Antibody design against the NAD-binding component of a K+ transport system

The target comes from the NAD-binding component of a K+ transport system of Desulfobacter postgatei.

Target sequence: MKQFLIVGLGNFGFHLATHLYGKGHDVMAIDKSPVLVQSIKDLVTQAVIADATDGAALKELGVKNVDTAVFCSDRKKGWTH

Starting antibody Fv, numbered sequentially along each chain: VH: QVQLKESGPGLVAPSQSLSITCTVSGFSLTRRQVNWVRQPPGKGLEWLGMIYIDGDANYNSALKSRLSISKDNSKSQVFLKMNSLHTDDTARYYCARDDKFVLAYWGQGTTLTVSS VL: DIQMTQSPASLSASVGETVTITCRASGNIDNRLAWYQQKQGKSPQLLVYYASNLADGVPSRFSGSGSGTQYSLKINSLQPEDFGSYYCQHFRYPPFTFGGGTKLEIK

All structures and binding outcomes here are computed predictions, not experimental measurements.

Round 1. With heavy-chain Phe101Arg and light-chain Tyr93Leu, the antibody is less likely to bind than the starting design, by the model. Phe101, in CDR-H3, packs against target Met1, Tyr21, Gly24 and His25, while Tyr93, in CDR-L3, only grazes Met1. The variant cannot be placed reliably. Exchanging a well-packed ring for a flexible cation is the likelier cause, though the mutations are not separated.

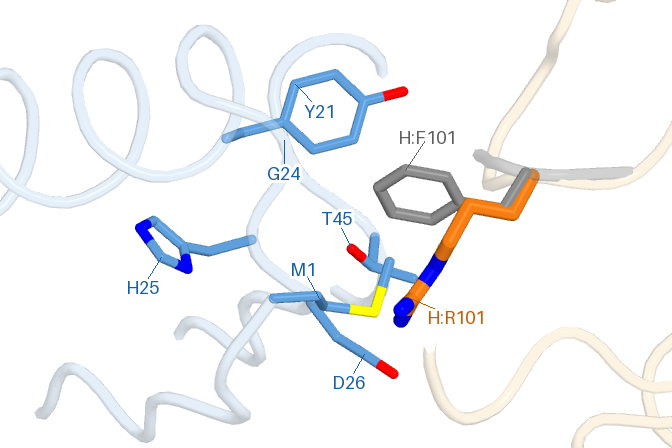
Heavy-chain Phe101Arg, overlaid on the earlier pose near target Met1, Tyr21, Gly24 and His25, with the old side chain gray, the new one orange and target residues blue. Only one of the repeated predictions is pictured each time, with dashes for its possible hydrogen bonds; a bond that most other predictions lack is treated as absent in the text.

Round 2. Heavy-chain Arg31Tyr and Phe101Asn are combined with light-chain Arg32Tyr, and the modelled interface deteriorates. Arg31, in CDR-H1, hardly reaches target Leu43, but light-chain Arg32, in CDR-L1, forms a salt bridge with target Asp26. The variant gives up that charge along with the Phe101 ring, and no dependable pose emerges.

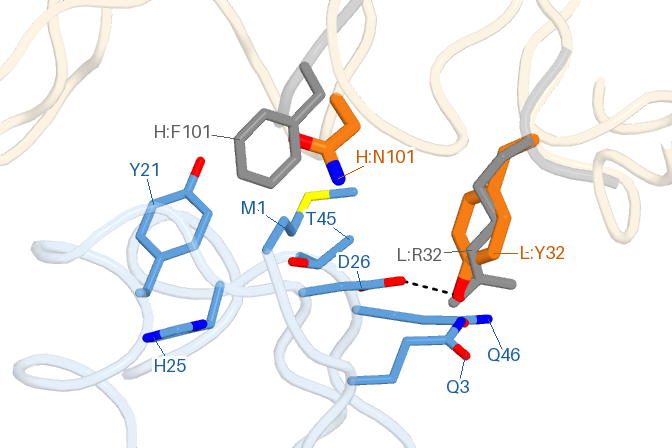
Heavy-chain Phe101Asn and light-chain Arg32Tyr, with target Met1, Tyr21, His25 and Asp26.

Round 3. Heavy-chain Arg31Tyr and light-chain Arg32Tyr make the antibody less likely to bind, by the model. The pose is uncertain even with heavy-chain Phe101 intact. Suspicion falls on the light-chain mutation, since a neutral tyrosine cannot form the salt bridge to target Asp26.

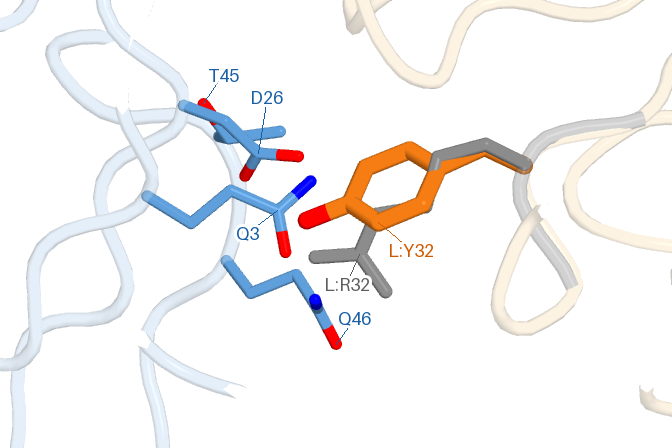
Light-chain Arg32Tyr, overlaid on the earlier pose near target Gln3 and Asp26.

Round 4. Heavy-chain Arg31Tyr, Gln33Ile and Ile53Thr leave the modelled interface about as good as before. Tyr31 has no stable contact. Where Gln33 brushes target Tyr21 and Gly24, Ile33 packs against target Gly22. In CDR-H2, Thr53 gives up the Tyr21 packing of Ile53 but stays against Gly22 and hydrogen-bonds to its backbone. Heavy-chain Asp56 gains a salt bridge to target Lys23, while heavy-chain Asp54 loses its backbone bond to Gly22 and light-chain Arg92 lets go of target Gln3. Gains and losses appear to cancel, and the starting sequence remains the working design.

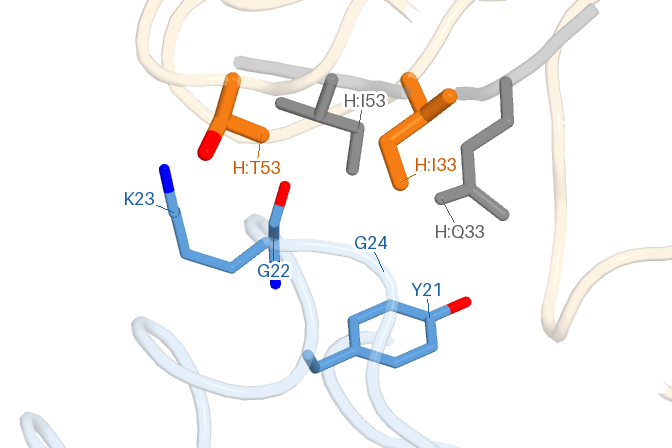
Heavy-chain Ile53Thr and Gln33Ile beside target Tyr21, Gly22, Lys23 and Gly24.

Round 5. Heavy-chain Arg31Tyr is paired with light-chain Phe91Ser, and the modelled interface improves. Tyr31 makes no lasting target contact, and Ser91, in CDR-L3, skims target Met1 just as the phenylalanine does. The contacts do not explain the gain, and neither mutation can be credited alone. Both enter the working design.

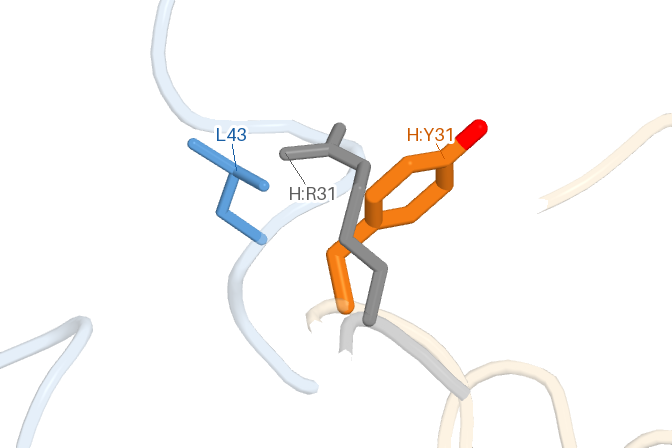
Heavy-chain Arg31Tyr near target Leu43.

Round 6. Heavy-chain Ile53Thr alone leaves the antibody much less likely to bind, by the model. Ile53 rests against Tyr21 and Gly22 on a target helix; with the smaller, more polar threonine, the model finds no convincing arrangement. Hydrophobic bulk probably matters here, although round 4 suggests that other mutations can offset its loss.

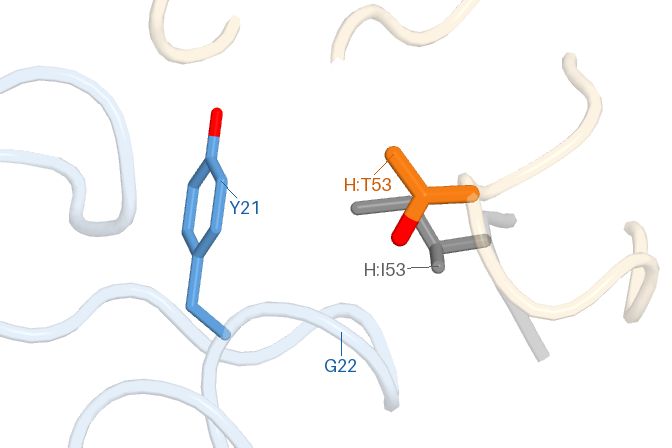
Heavy-chain Ile53Thr beside target Tyr21 and Gly22.

Round 7. With only light-chain Arg32Tyr, the modelled interface deteriorates sharply. The arginine pairs with Asp26 on a target strand, and the tyrosine variant has no trustworthy pose. This isolates the mutation shared by rounds 2 and 3 and suggests that Asp26 needs a positive partner.

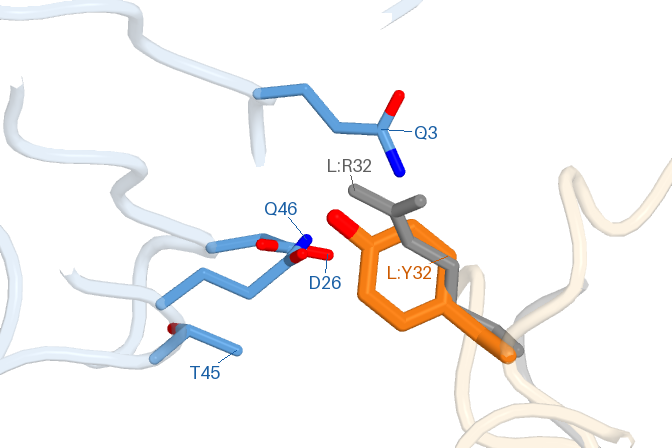
Light-chain Arg32Tyr, superposed on the earlier pose beside target Gln3, Asp26, Thr45 and Gln46.

Round 8. Heavy-chain Arg32Gln makes the antibody less likely to bind, by the model. In the working design, this CDR-H1 arginine hydrogen-bonds to the backbone of target Asp42, whereas glutamine holds no consistent contact. Glutamine can also donate hydrogen bonds, so its shorter reach or lack of charge may be the problem.

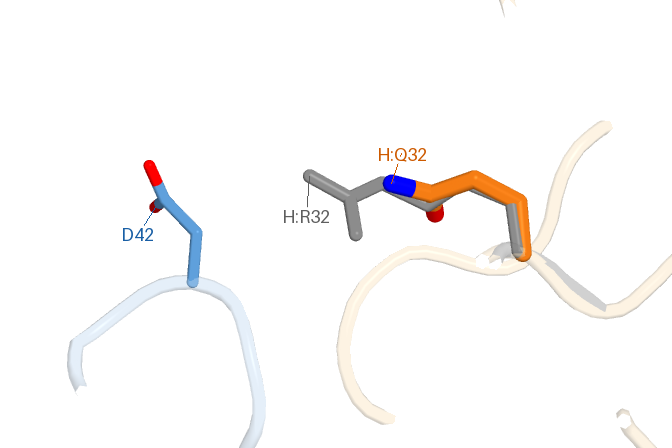
Heavy-chain Arg32Gln near target Asp42.

Round 9. Under heavy-chain Arg32Gln and Phe101Asn together, the modelled interface deteriorates severely. The variant lacks both the arginine that reaches the target Asp42 backbone and the ring that lies against target Met1, Tyr21, Gly24 and His25, and its placement is unresolved. The drop exceeds that of round 8, which implicates Phe101Asn.

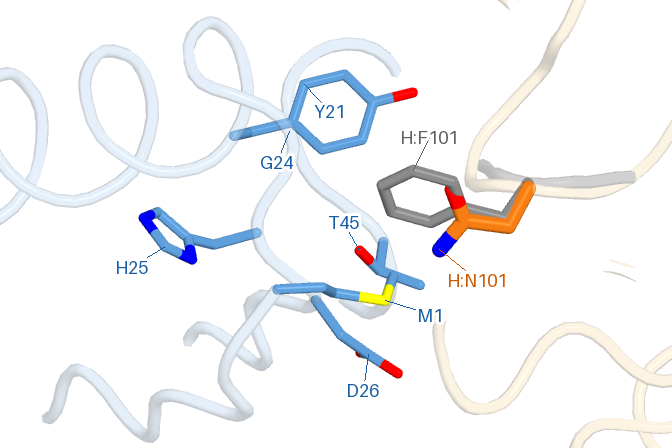
Heavy-chain Phe101Asn, overlaid on the earlier pose among target Met1, Tyr21, Gly24 and His25.

Round 10. Carrying heavy-chain Arg32Gln, Gln33Ile and Ile53Thr, the antibody is less likely to bind, by the model. The original side chains bond to target Asp42, graze Tyr21 and Gly24, and pack on Tyr21 and Gly22, respectively. The new contacts cannot be read because the pose is unreliable. The setback is milder than with Ile53Thr alone, hinting that Ile33 partly compensates.

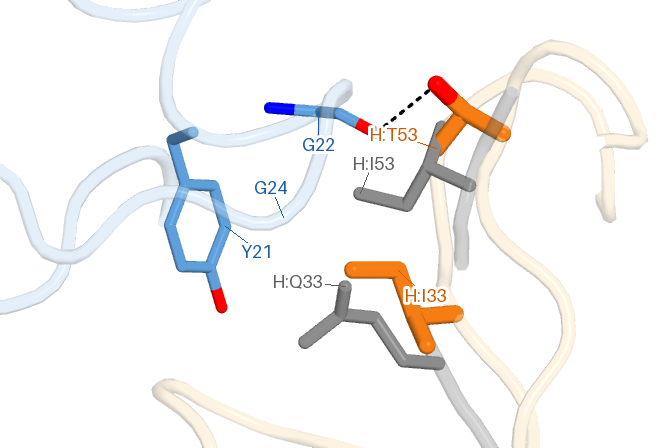
Heavy-chain Ile53Thr and Gln33Ile with target Tyr21, Gly22 and Gly24.

Round 11. Heavy-chain Phe101Asn is tested by itself, and the modelled interface deteriorates greatly. No well-defined complex is predicted. A small polar amide presumably cannot replace the broad nonpolar face that phenylalanine offers target Met1, Tyr21, Gly24 and His25. This mutation could account for most of the loss in round 9.

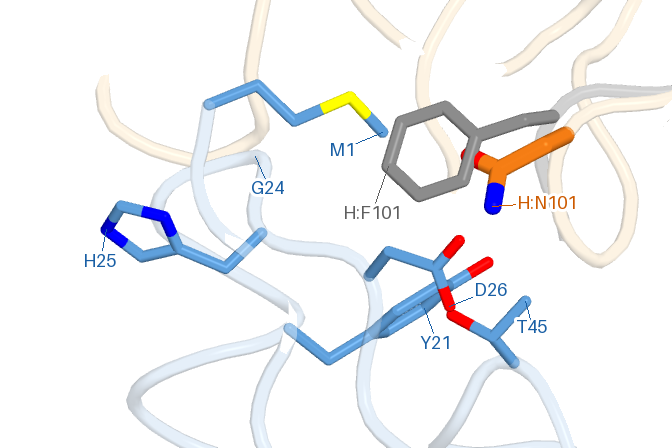
Heavy-chain Phe101Asn, superposed on the earlier pose near target Met1, Tyr21, Gly24 and His25.

Round 12. Heavy-chain Ile53Thr with the light-chain reversion Ser91Phe is far less likely to bind, by the model. Ser91 is only marginally in touch with target Met1, while Ile53 packs on target Tyr21 and Gly22. As in round 6, the threonine variant cannot be positioned with confidence. Restoring Phe91 brings no rescue, and its own effect stays unclear.

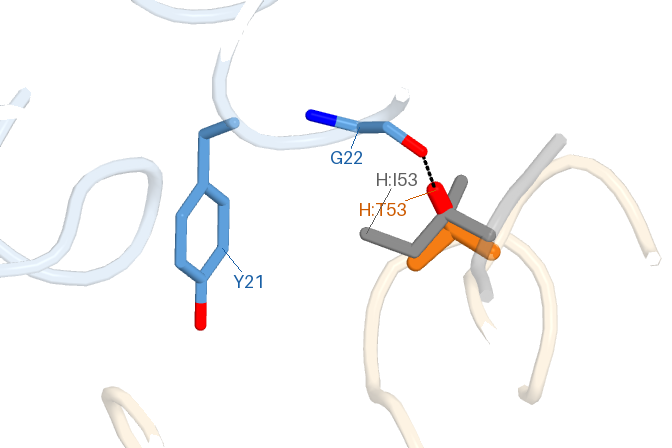
Heavy-chain Ile53Thr near target Tyr21 and Gly22.

Round 13. With heavy-chain Asp99Phe and light-chain Arg92Gln, the modelled interface deteriorates markedly. Asp99, in CDR-H3, scarcely meets target Tyr21, while Arg92, in CDR-L3, packs against and hydrogen-bonds to target Gln3. The variant's pose is in doubt. Glutamine may be too short to hold Gln3, or the new ring may disturb CDR-H3; this round cannot tell which.

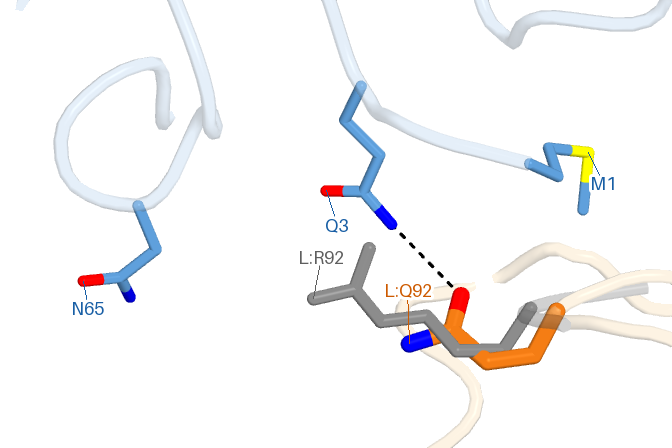
Light-chain Arg92Gln with target Met1, Gln3 and Asn65.

Round 14. Heavy-chain Tyr52Thr with light-chain Asp30Glu and Tyr50Met makes the antibody more likely to bind, by the model. Thr52, in CDR-H2, keeps the tyrosine's packing on target Lys23 and Gly24. In CDR-L1, Asp30 barely reaches target Gln3, but Glu30, one methylene longer, hydrogen-bonds to it. In CDR-L2, Met50 gives up the tyrosine's hydrogen bond to the target Thr45 backbone and only brushes target Gln46, while heavy-chain Phe101 extends its packing to Thr45. The new contacts plausibly outweigh the lost bond, though no mutation is isolated. All three join the working design.

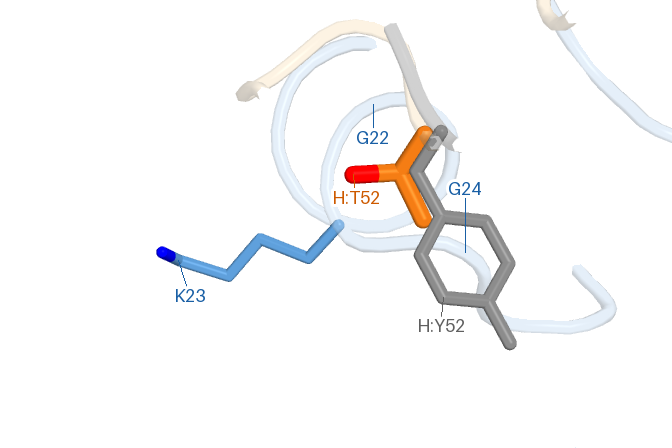
Heavy-chain Tyr52Thr beside target Gly22, Lys23 and Gly24.

Round 15. Heavy-chain Phe101Tyr comes with light-chain Tyr93Arg and Phe96Tyr, and the modelled interface deteriorates steeply. Tyr101 still packs on target Tyr21, Gly24 and His25 and gains hydrogen bonds to the Gly24 and His25 backbone, but it loses target Met1 and Thr45. In CDR-L3, Tyr96 stays against Met1, whereas Arg93 hardly keeps the Met1 contact that Tyr93 makes in the working design. Thinner nonpolar cover for the methionine is a plausible shared cause.

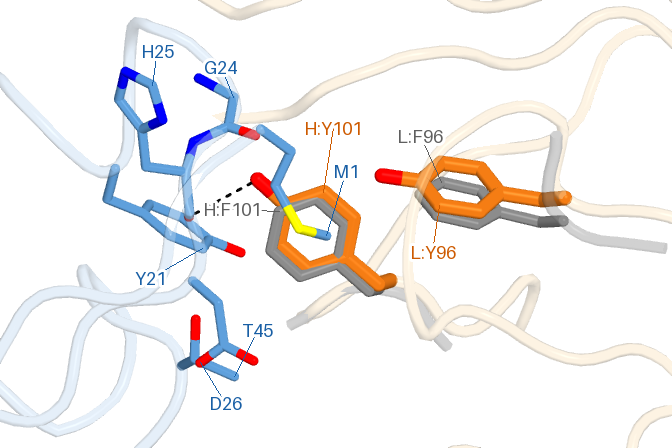
Heavy-chain Phe101Tyr and light-chain Phe96Tyr around target Met1, Tyr21, Gly24, His25 and Thr45.

Round 16. Heavy-chain Arg32Trp and Asp54Lys with light-chain Arg92Lys leave the antibody much less likely to bind, by the model. The arginines being replaced hydrogen-bond to target Asp42 and Gln3, respectively. Asp54, in CDR-H2, bonds backbone to backbone with target Gly22 and forms a salt bridge with target Lys23. The model settles on no clear pose. Lys54 would set like charges together, a likely penalty, though any of the three mutations may contribute.

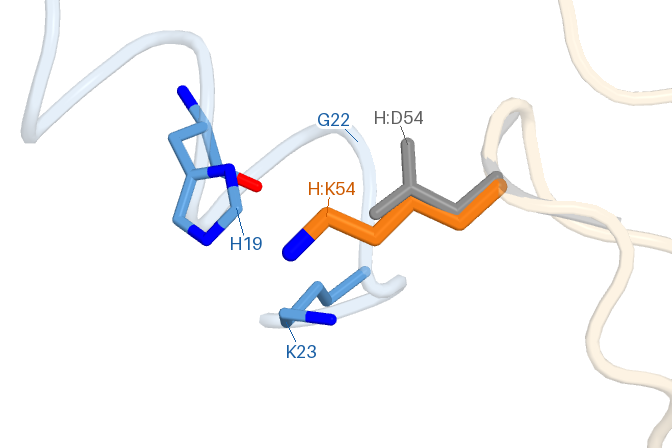
Heavy-chain Asp54Lys, overlaid on the earlier pose near target His19, Gly22 and Lys23.

Round 17. Heavy-chain Gln33Ile is introduced alone, and the modelled interface improves. Glutamine only skirts target Tyr21 and Gly24, whereas isoleucine packs against Tyr21 and Gly22, where a branched nonpolar side chain seems to suit the aromatic ring and exposed glycine. Nearby heavy-chain contacts shift: Arg32 packs on target Leu43, Ile53 moves from Tyr21 to target His19, and Asp98 gains a backbone hydrogen bond to Tyr21. Heavy-chain Thr52 loses Gly24, and Asp54 loses its backbone bond to Gly22. Ile33 is kept in the working design.

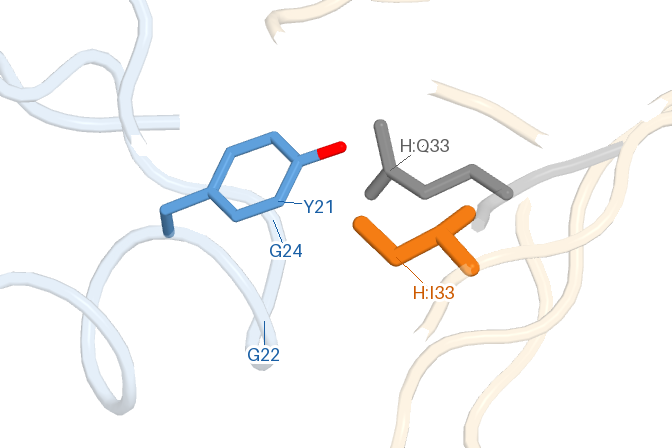
Heavy-chain Gln33Ile beside target Tyr21, Gly22 and Gly24.

Round 18. With heavy-chain Phe101Trp, the antibody is less likely to bind, by the model. Tryptophan keeps the packing on target Met1, Tyr21, Gly24, His25 and Thr45, and adds hydrogen bonds involving Tyr21, His25 and Thr45. However, heavy-chain Ile33 and Asp98 lose their packing and backbone bond to Tyr21, respectively, and heavy-chain Lys100 no longer packs on Thr45. The larger ring appears to win contacts at its neighbours' expense.

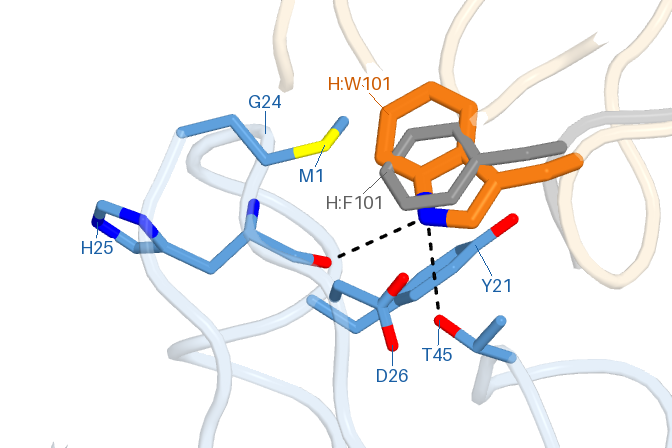
Heavy-chain Phe101Trp among target Met1, Tyr21, Gly24, His25 and Thr45.

The best design is the one from round 17, carrying heavy-chain Arg31Tyr, Gln33Ile and Tyr52Thr and light-chain Asp30Glu, Tyr50Met and Phe91Ser. By the model, it is far more likely to bind than the starting antibody, though its predicted interface is only moderately confident.

Final sequence: VH: QVQLKESGPGLVAPSQSLSITCTVSGFSLTYRIVNWVRQPPGKGLEWLGMITIDGDANYNSALKSRLSISKDNSKSQVFLKMNSLHTDDTARYYCARDDKFVLAYWGQGTTLTVSS VL: DIQMTQSPASLSASVGETVTITCRASGNIENRLAWYQQKQGKSPQLLVYMASNLADGVPSRFSGSGSGTQYSLKINSLQPEDFGSYYCQHSRYPPFTFGGGTKLEIK

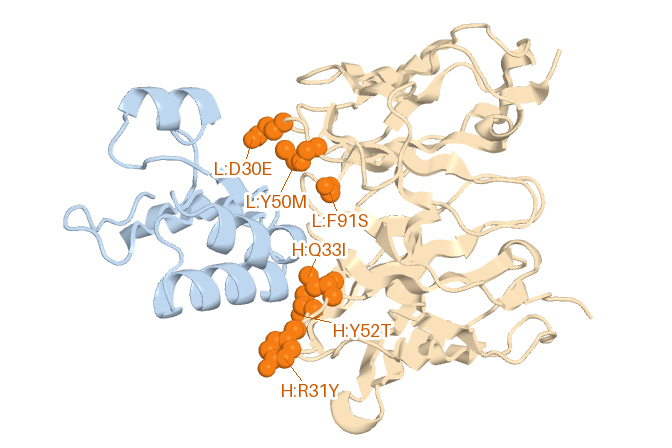
The whole final complex, with the target pale blue, the antibody pale orange and side chains that differ from the start as orange spheres.

The predictions favor a nonpolar core. Heavy-chain Phe101 lies against target Met1, Tyr21, Gly24, His25 and Thr45, with light-chain Tyr93, Pro94 and Phe96 also covering Met1. Isoleucines at heavy-chain 33 and 53 suit the helical surface around target His19, Tyr21 and Gly22, and threonine is enough at heavy-chain 52.

Around that core, they favor matched polar partners: light-chain Arg32 for target Asp26, heavy-chain Asp54 for target Lys23 and heavy-chain Arg32 for the target Asp42 backbone. Heavy-chain Lys100 also pairs with Asp42, and light-chain Glu30 reaches target Gln3, though neither is tested alone.

The predictions argue against shrinking or enlarging heavy-chain Phe101, against threonine at heavy-chain 53 without compensating changes, and against neutral replacements for Arg32 in either chain. Reversing the charge at heavy-chain 54 and replacing light-chain Arg92 also look unfavorable, but only from combined mutations. Extra hydrogen bonds are not expected to help this target's binder when they come at the cost of packing on target Met1 and Tyr21.